The target is the daunorubicin resistance ATP-binding protein DrrA1-3-like C-terminal domain-containing protein from Actinomycetota, possibly a single domain of it.

Target sequence: MLFLDEPTTGLDPRSRLGMWDVISELVAAGSTLLLTTQYLEEADHLASRIAVIDHGKVIALGTSDDLKNQVGGERLELTVSTPADIDSARSALSSLASGEISVDEPARRLTVPVTGGASALMESLRRLDAEAVKVLDVGLRRPSLDDVFLTLTGHAAEEEKAS

Starting minibinder: GKYYAFIFFNNGKGRVPPPRAGVSEEEYYRGLASASAMLLAEEEDEEEAEEAAEEFAEFFREIDPELAEEFERLFRELRQ

Structure prediction before any mutation:
């Protein structure tokens, strides 16, 4: 068994990829690896199983897919043509969202948690067309570990207040 | 082999903090031991789970014998 405490912290991207290759070879050779990381991509890429720990307590547990399935639904991602349209798009899509809409302003990208798959995508396009918002790109994707992390942040806060 | 990744969420705002941020060394290792026991207890292959548990117990024993005892107790409790 090997304990790797933040094995890629401080590495440039090329060195990080090299370390991932070494780690993968050790597992293929039969080693058991215990990895701590703050990089969600590292956990998603390498880990067989993931535990999320908060002050000594395990708050989520499973494979990457298990964790993504626990948050559930889809993420509707769309890019608007102009920054001026971001607020209109956010407002138009707010009632479709099953959670908080995330905005990457420099990229003009909104991420909308939704349920209903293709129906939610089609309705979003109808609403944006009605607001004369031009969409450059749109897609549905499964939850990422970043989405899991954001949900656990919200869920942890709600649980503390729910008493 | 298997990879077990541990993500520490100790101040849970907007980005993942470093694993040790906001916790004592004792809290850090207790969390690691608890998570390890829970992950190994879910392993379907009983022989692999027992082999990995022995390796993890030895690792924790080098840090603190009480930590290894907590790990082993929790692992057995969860396997029942």
């Amino acid at each position: 068994m090997l304990f790797l405490d933040e094995p890629t912290t401080g590495l440039d991207p090329r060195s990080r990829l090299g370390m991932w290759d070494v780690i993968s070879e050790l597992v293929a050779a039969g080693s058991t690896l215990l990895l701590t990381t703050q990089y969600l991509e590292e956990a998603d890429h390498l880990a067989s199983r993931i535990a999320v720990i908060d002050h000594g307590k395990v708050i989520a547990l499973g494979t990457s897919d298990d964790l993504k399935n626990q948050v559930g639904g889809e993420r509707l991602e769309l890019t608007v043509s102009t920054p001026a349209d971001i607020d209109s798009a956010r407002s138009a899509l707010s009632s479709l969202a099953s959670g908080e809409i995330s905005v990457d302003e420099p990229a003009r990208r909104l991420t909308v948690p939704v349920t209903g798959g293709a129906s939610a995508l089609m309705e979003s396009l109808r609403r944006l067309d009605a607001e004369a918002v031009k969409v450059l790109d749109v897609g549905l994707r499964r939850p990422s570990l970043d989405d899991v992390f954001l949900t656990l942040t919200g869920h942890a806060a709600e649980e503390e207040k729910a008493s | 082999g298997k990879y077990y990744a541990f993500i520490f969420f100790n101040n849970g705002k907007g980005r993942v903090p470093p694993p040790r941020a906001g916790v004592s060394e004792e809290e850090y290792y207790r969390g690691l031991a608890s998570a390890s026991a829970m992950l190994l207890a879910e392993e379907e292959d009983e022989e692999e789970a027992e082999e990995a548990a022995e390796e993890f117990a030895e690792f924790f024993r080098e840090i603190d014998p009480e930590l290894a005892e907590e790990f082993e107790r929790l692992f057995r409790e969860l396997r029942q």

All structures and binding changes here are computed predictions, not laboratory measurements.

The first candidate, F9->Y/R15->L, is predicted to lower affinity. The binder's loop residue F9 lies against target V52, D54, I59, F149, L152 and T153. Tyrosine keeps only V52 and F149 of these, perhaps because its hydroxyl fits poorly, though the pair's effects cannot be separated. Binder L15 settles against target Q38 and F149, but the starting design remains the parent.

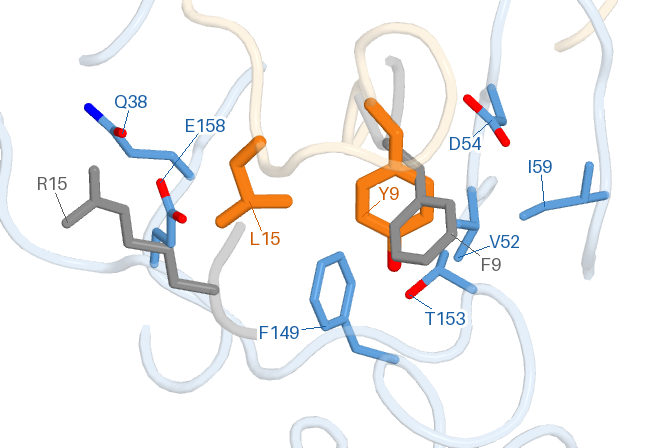
F9->Y/R15->L by target Q38, V52 and F149, with old side chains gray, new ones orange and target residues blue. Here and below, any dashes link polar atoms that lie close in one sampled model; the text goes by what most predictions agree on, which may be fewer bonds.

With E27->Q/F59->S in place, the binder is expected to bind less well. F59, in the binder's second helix, covers target M1 and F3, which a small, polar serine hardly reaches. That lost hydrophobic cover is the likelier cause, since Q27 in the first helix moves into closer contact with target H55.

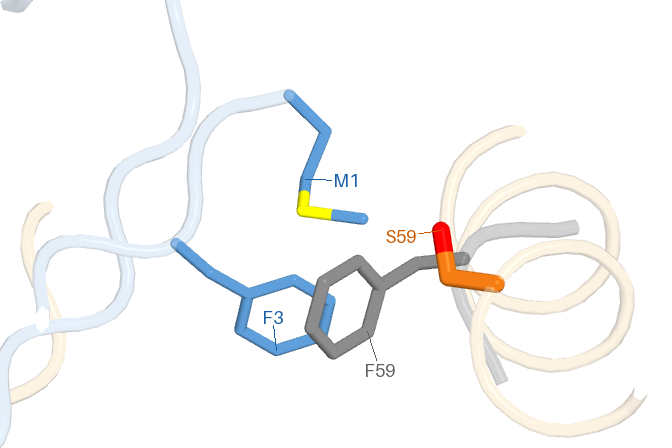
F59->S beside target M1 and F3.

For F9->T/L32->I, the predicted verdict is a gain. Binder T9 gives up the ring's contacts with target V52, I59 and L152, stays against F149 and T153, and adds hydrogen bonds to D54 and the I53 backbone. A short hydroxyl side chain plausibly suits this strand end better than tyrosine's long one. In the binder's first helix, I32 meets target F3 as leucine did. Neither substitution is tested alone, and both pass into the new parent.

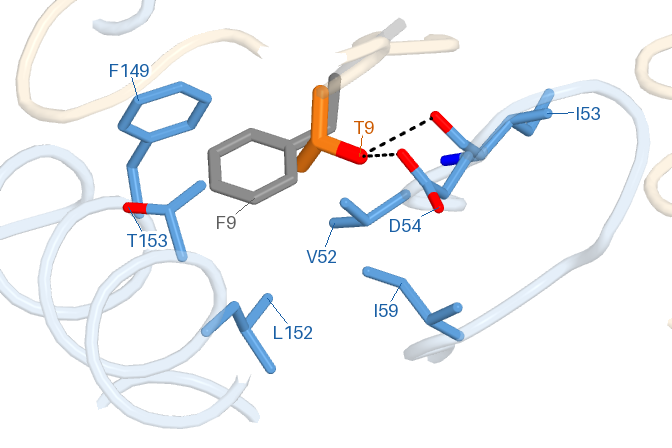
F9->T among target I53, D54, F149 and T153.

If F6->H/F8->I is made, modelled binding weakens. In the parent, both rings project from the binder's strand toward target T36 and I53. Now H6 pairs its backbone with target R49 and A51, and I8 with A51 and I53, taking over the roles of binder A5 and I7. The strand appears to slip by a residue, suggesting that the phenylalanines help hold its register.

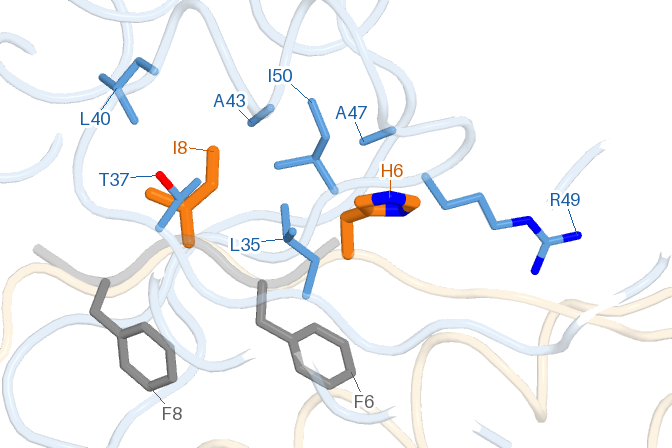
F6->H/F8->I near target L35, L40 and R49, with the old binder laid onto the new pose.

The binder carrying F8->W/N10->F falls far below the parent in predicted binding. Binder W8 keeps target I53 but trades T36 for G56. In the following loop, F10 rests against target H55 without asparagine's hydrogen bonds to D54 and the H55 backbone. Both added bulk and lost polar bonds may contribute.

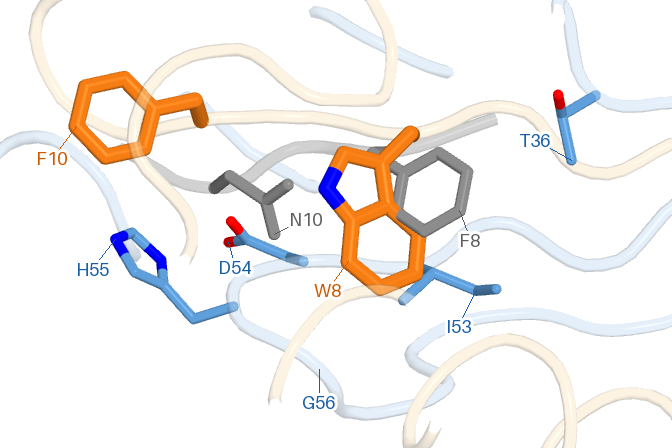
F8->W/N10->F near target T36, I53, D54 and H55.

Candidate F8->W/Y28->R is predicted to lower affinity sharply. Binder W8 again leaves target T36 for G56, and N10 loses its hydrogen bonds despite being unchanged. In the first helix, R28 replaces tyrosine's hydrogen bond to target D5 with a salt bridge but loses T36. Tryptophan is common to both large losses, which suggests it is too big here.

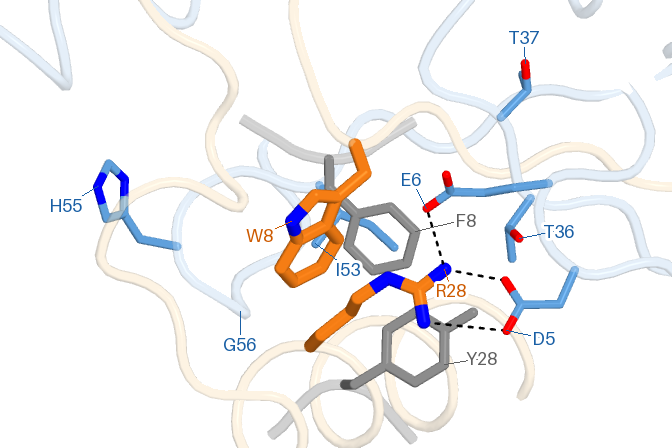
F8->W/Y28->R near target D5, T36, I53 and G56.

With K13->R/R20->N, the binder is expected to bind worse. Binder position 13 only grazes the target's C-terminal tail with either side chain. The clearer change is at loop residue R20, whose salt bridge to target D5 disappears, leaving the shorter, neutral asparagine with no lasting partner. Neighbouring binder P19 also loses target T37.

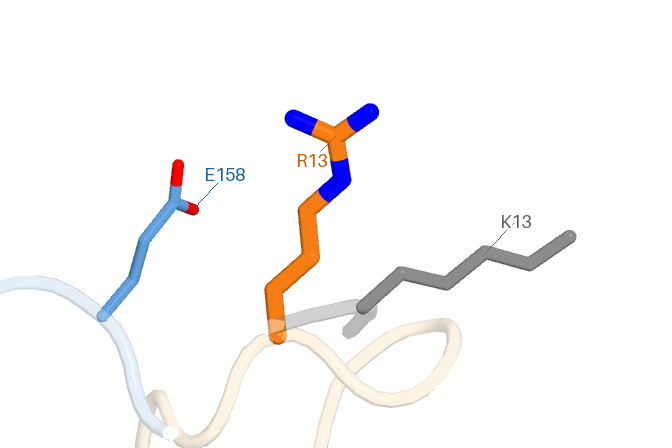
K13->R near target E158, with the old binder laid onto the new pose.

The computed verdict on V16->W/E55->I is a loss. Binder W16 touches the same target Q38, L40 and F149 as valine, but the loop's backbone hydrogen bond to Q38 goes. In the second helix, I55 stays against target M1 yet cannot hydrogen-bond to its backbone as glutamate did. The extra hydrophobic surface apparently finds no new partners.

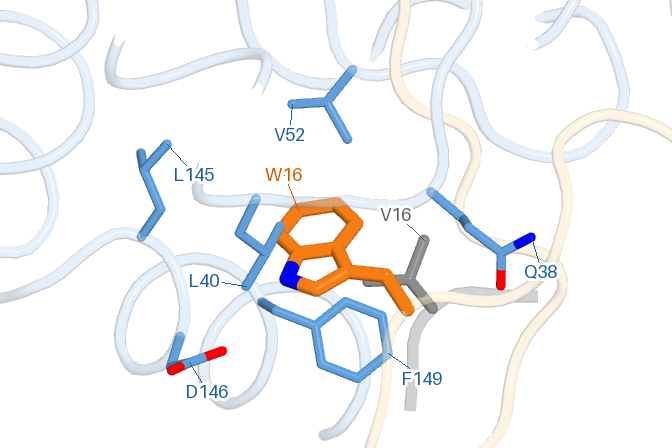
V16->W by target Q38, L40 and F149.

If Y4->H/V16->L is made, predicted binding drops steeply. Binder Y4 pairs its backbone with target L33 and L35 and lays its ring against L34 and R49. Histidine abandons these for V27, and binder Y3 loses its pairing with target S48 and R49, so the strand seems to be dislodged. Binder L16 retains only a glancing contact with target Q38.

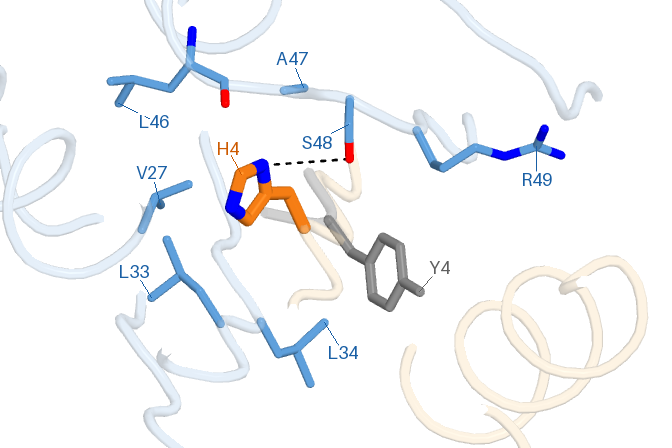
Y4->H near target V27, L33, L34 and R49.

The binder carrying E27->D/R30->F roughly matches the parent in predicted binding. Both positions are in the binder's first helix, at the rim of the interface. D27 draws closer to target H55, while F30 merely brushes G56 as arginine did. Such light contacts probably explain the tolerance, and the parent is kept.

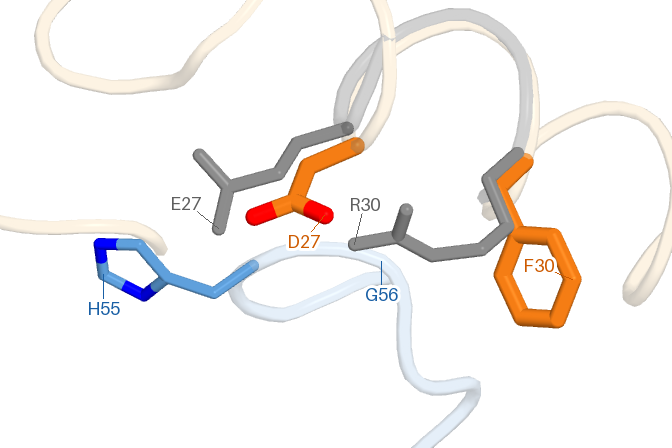
E27->D/R30->F beside target H55 and G56.

Candidate Y3->V/L39->F is predicted to enhance affinity. Binder V3 gives up tyrosine's reach to target I23 and V27 but keeps L35, L46, A47 and the backbone pairing with S48 and R49. Valine's preference for strands may help. In the first helix, F39 adds target I50 and A51 to leucine's R49 and L61, plausibly covering that surface more fully. The credit cannot be divided, and this becomes the parent.

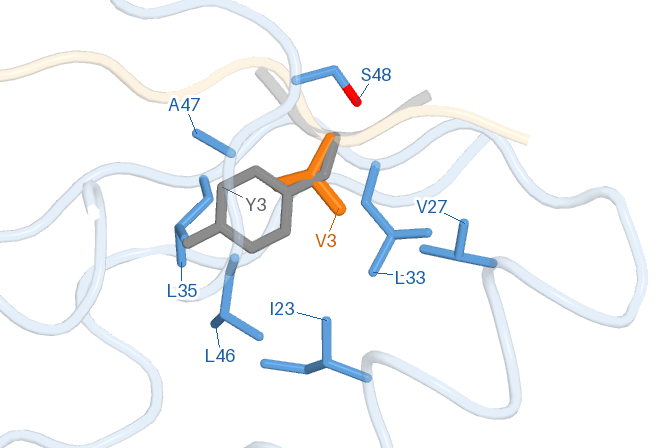
Y3->V among target I23, V27, L35, L46 and A47.

With V3->F/I7->V, the binder is expected to bind less tightly. Binder F3 reaches target I23, V27 and L33, but neighbouring K2 loses its backbone bond to target S31. Further along the strand, the shorter V7 keeps target L40 and loses A43 and I50, probably leaving a hydrophobic pocket underfilled.

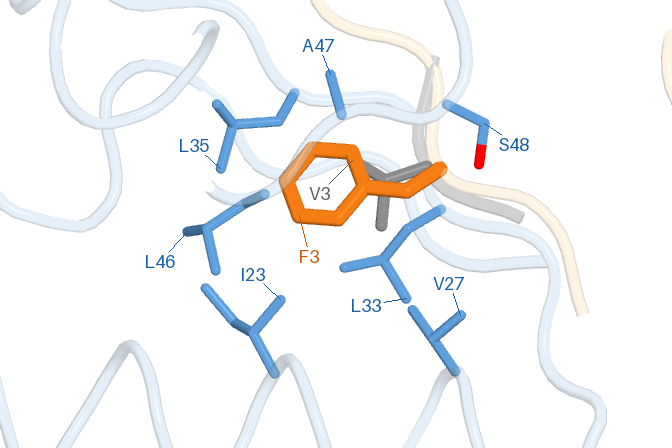
V3->F among target I23, V27, L33 and L35.

For G1->Y/P19->N, the modelled verdict is a loss. The binder's N-terminal glycine forms a backbone hydrogen bond with target V27, which tyrosine exchanges for contact with G30. Binder P19 fits against target E6, T36 and T37, whereas asparagine holds none of them, perhaps because the loop loses proline's rigidity.

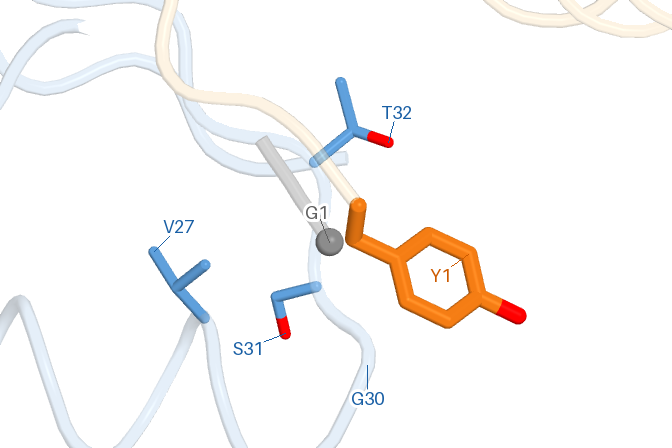
G1->Y near target V27 and G30.

If V3->Y/Y28->M is made, predicted binding declines. The restored binder Y3 reaches target I23, V27 and L33, while binder I7 loses target A43 and I50. Binder M28 still meets target F3 and T36 but lacks the hydroxyl that bonded to D5. Neither aromatic at position 3 brings a net gain despite wider contact, although each comes with another substitution that could mask a benefit.

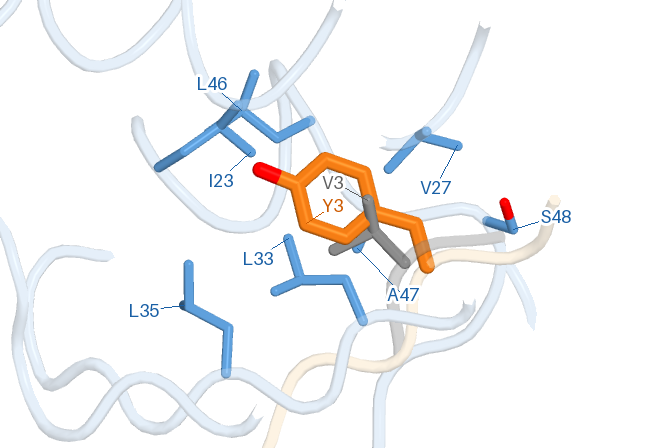
V3->Y among target I23, V27, L33 and L46.

The binder carrying I7->E/R15->I is predicted to underperform the parent by a wide margin. Binder E7 keeps its backbone pairing but, like valine, loses target A43 and I50. It also brings a charge into a hydrophobic site, a likely reason for the larger drop. Binder I15 gains a firmer contact with target F149, evidently without compensating.

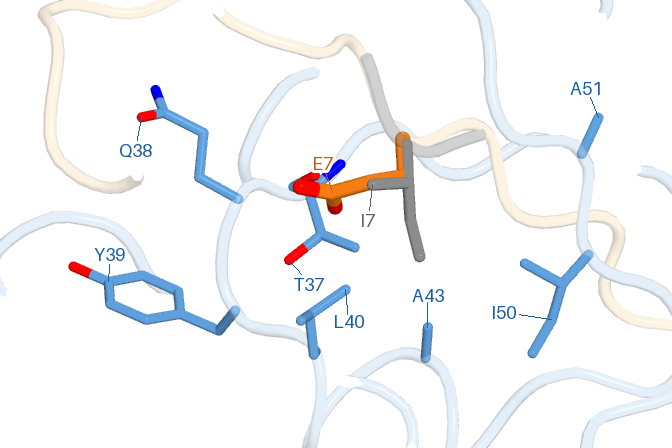
I7->E by target L40, A43 and I50.

Candidate F6->L/N10->L is predicted to lower affinity. Binder L6 preserves the ring's contacts with target L34, T36 and I53, so its partners alone do not explain the loss. Binder L10 cannot keep asparagine's hydrogen bonds to target D54 and H55, and T9 loses those to D54 and the I53 backbone, pointing to a loosened polar anchor.

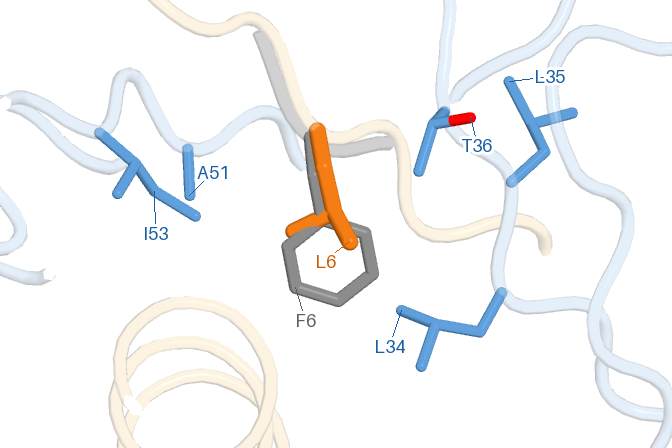
F6->L against target L34, T36 and I53.

The best design overall carries Y3->V/F9->T/L32->I/L39->F. It has a confidently modelled interface and is predicted to bind far better than the start.

Final sequence: GKVYAFIFTNNGKGRVPPPRAGVSEEEYYRGIASASAMFLAEEEDEEEAEEAAEEFAEFFREIDPELAEEFERLFRELRQ

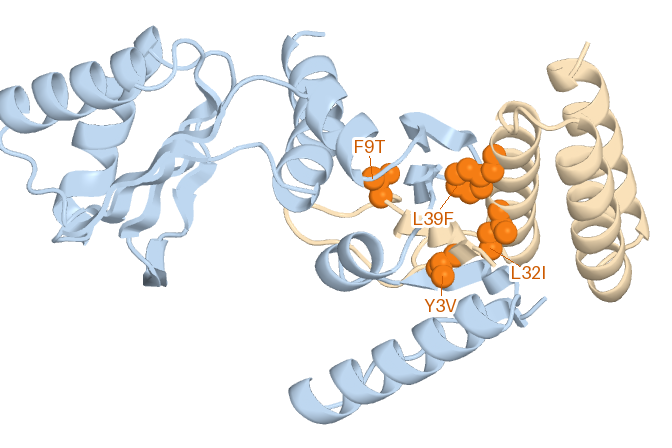
The final complex, with the target pale blue, the binder pale orange and side chains that differ from the start as orange spheres.

The predictions favor a binder strand held in register between target residues 31–37 and 48–53. Because substitutions come in pairs, individual preferences remain inferences. Along that strand, the favored pattern is a compact valine at 3, aromatic Y4, F6 and F8, and isoleucine at 7 to fill the site by target L40, A43 and I50. Small, polar T9 and N10 then hydrogen-bond to target residues 53–55.

Around the strand, the predictions favor binder V16 against target L40 and F149, P19 against T36 and T37, and R20 and Y28 bonding to D5. Hydrophobic binder I32 and F59 cover target F3, and F39 spans R49 to A51 and L61, while binder positions 27 and 30 appear tolerant. The changes to avoid are charge at 7, tryptophan at 8, histidine at 4 or 6, and hydrophobic replacements that sacrifice the hydrogen bonds of N10 or Y28.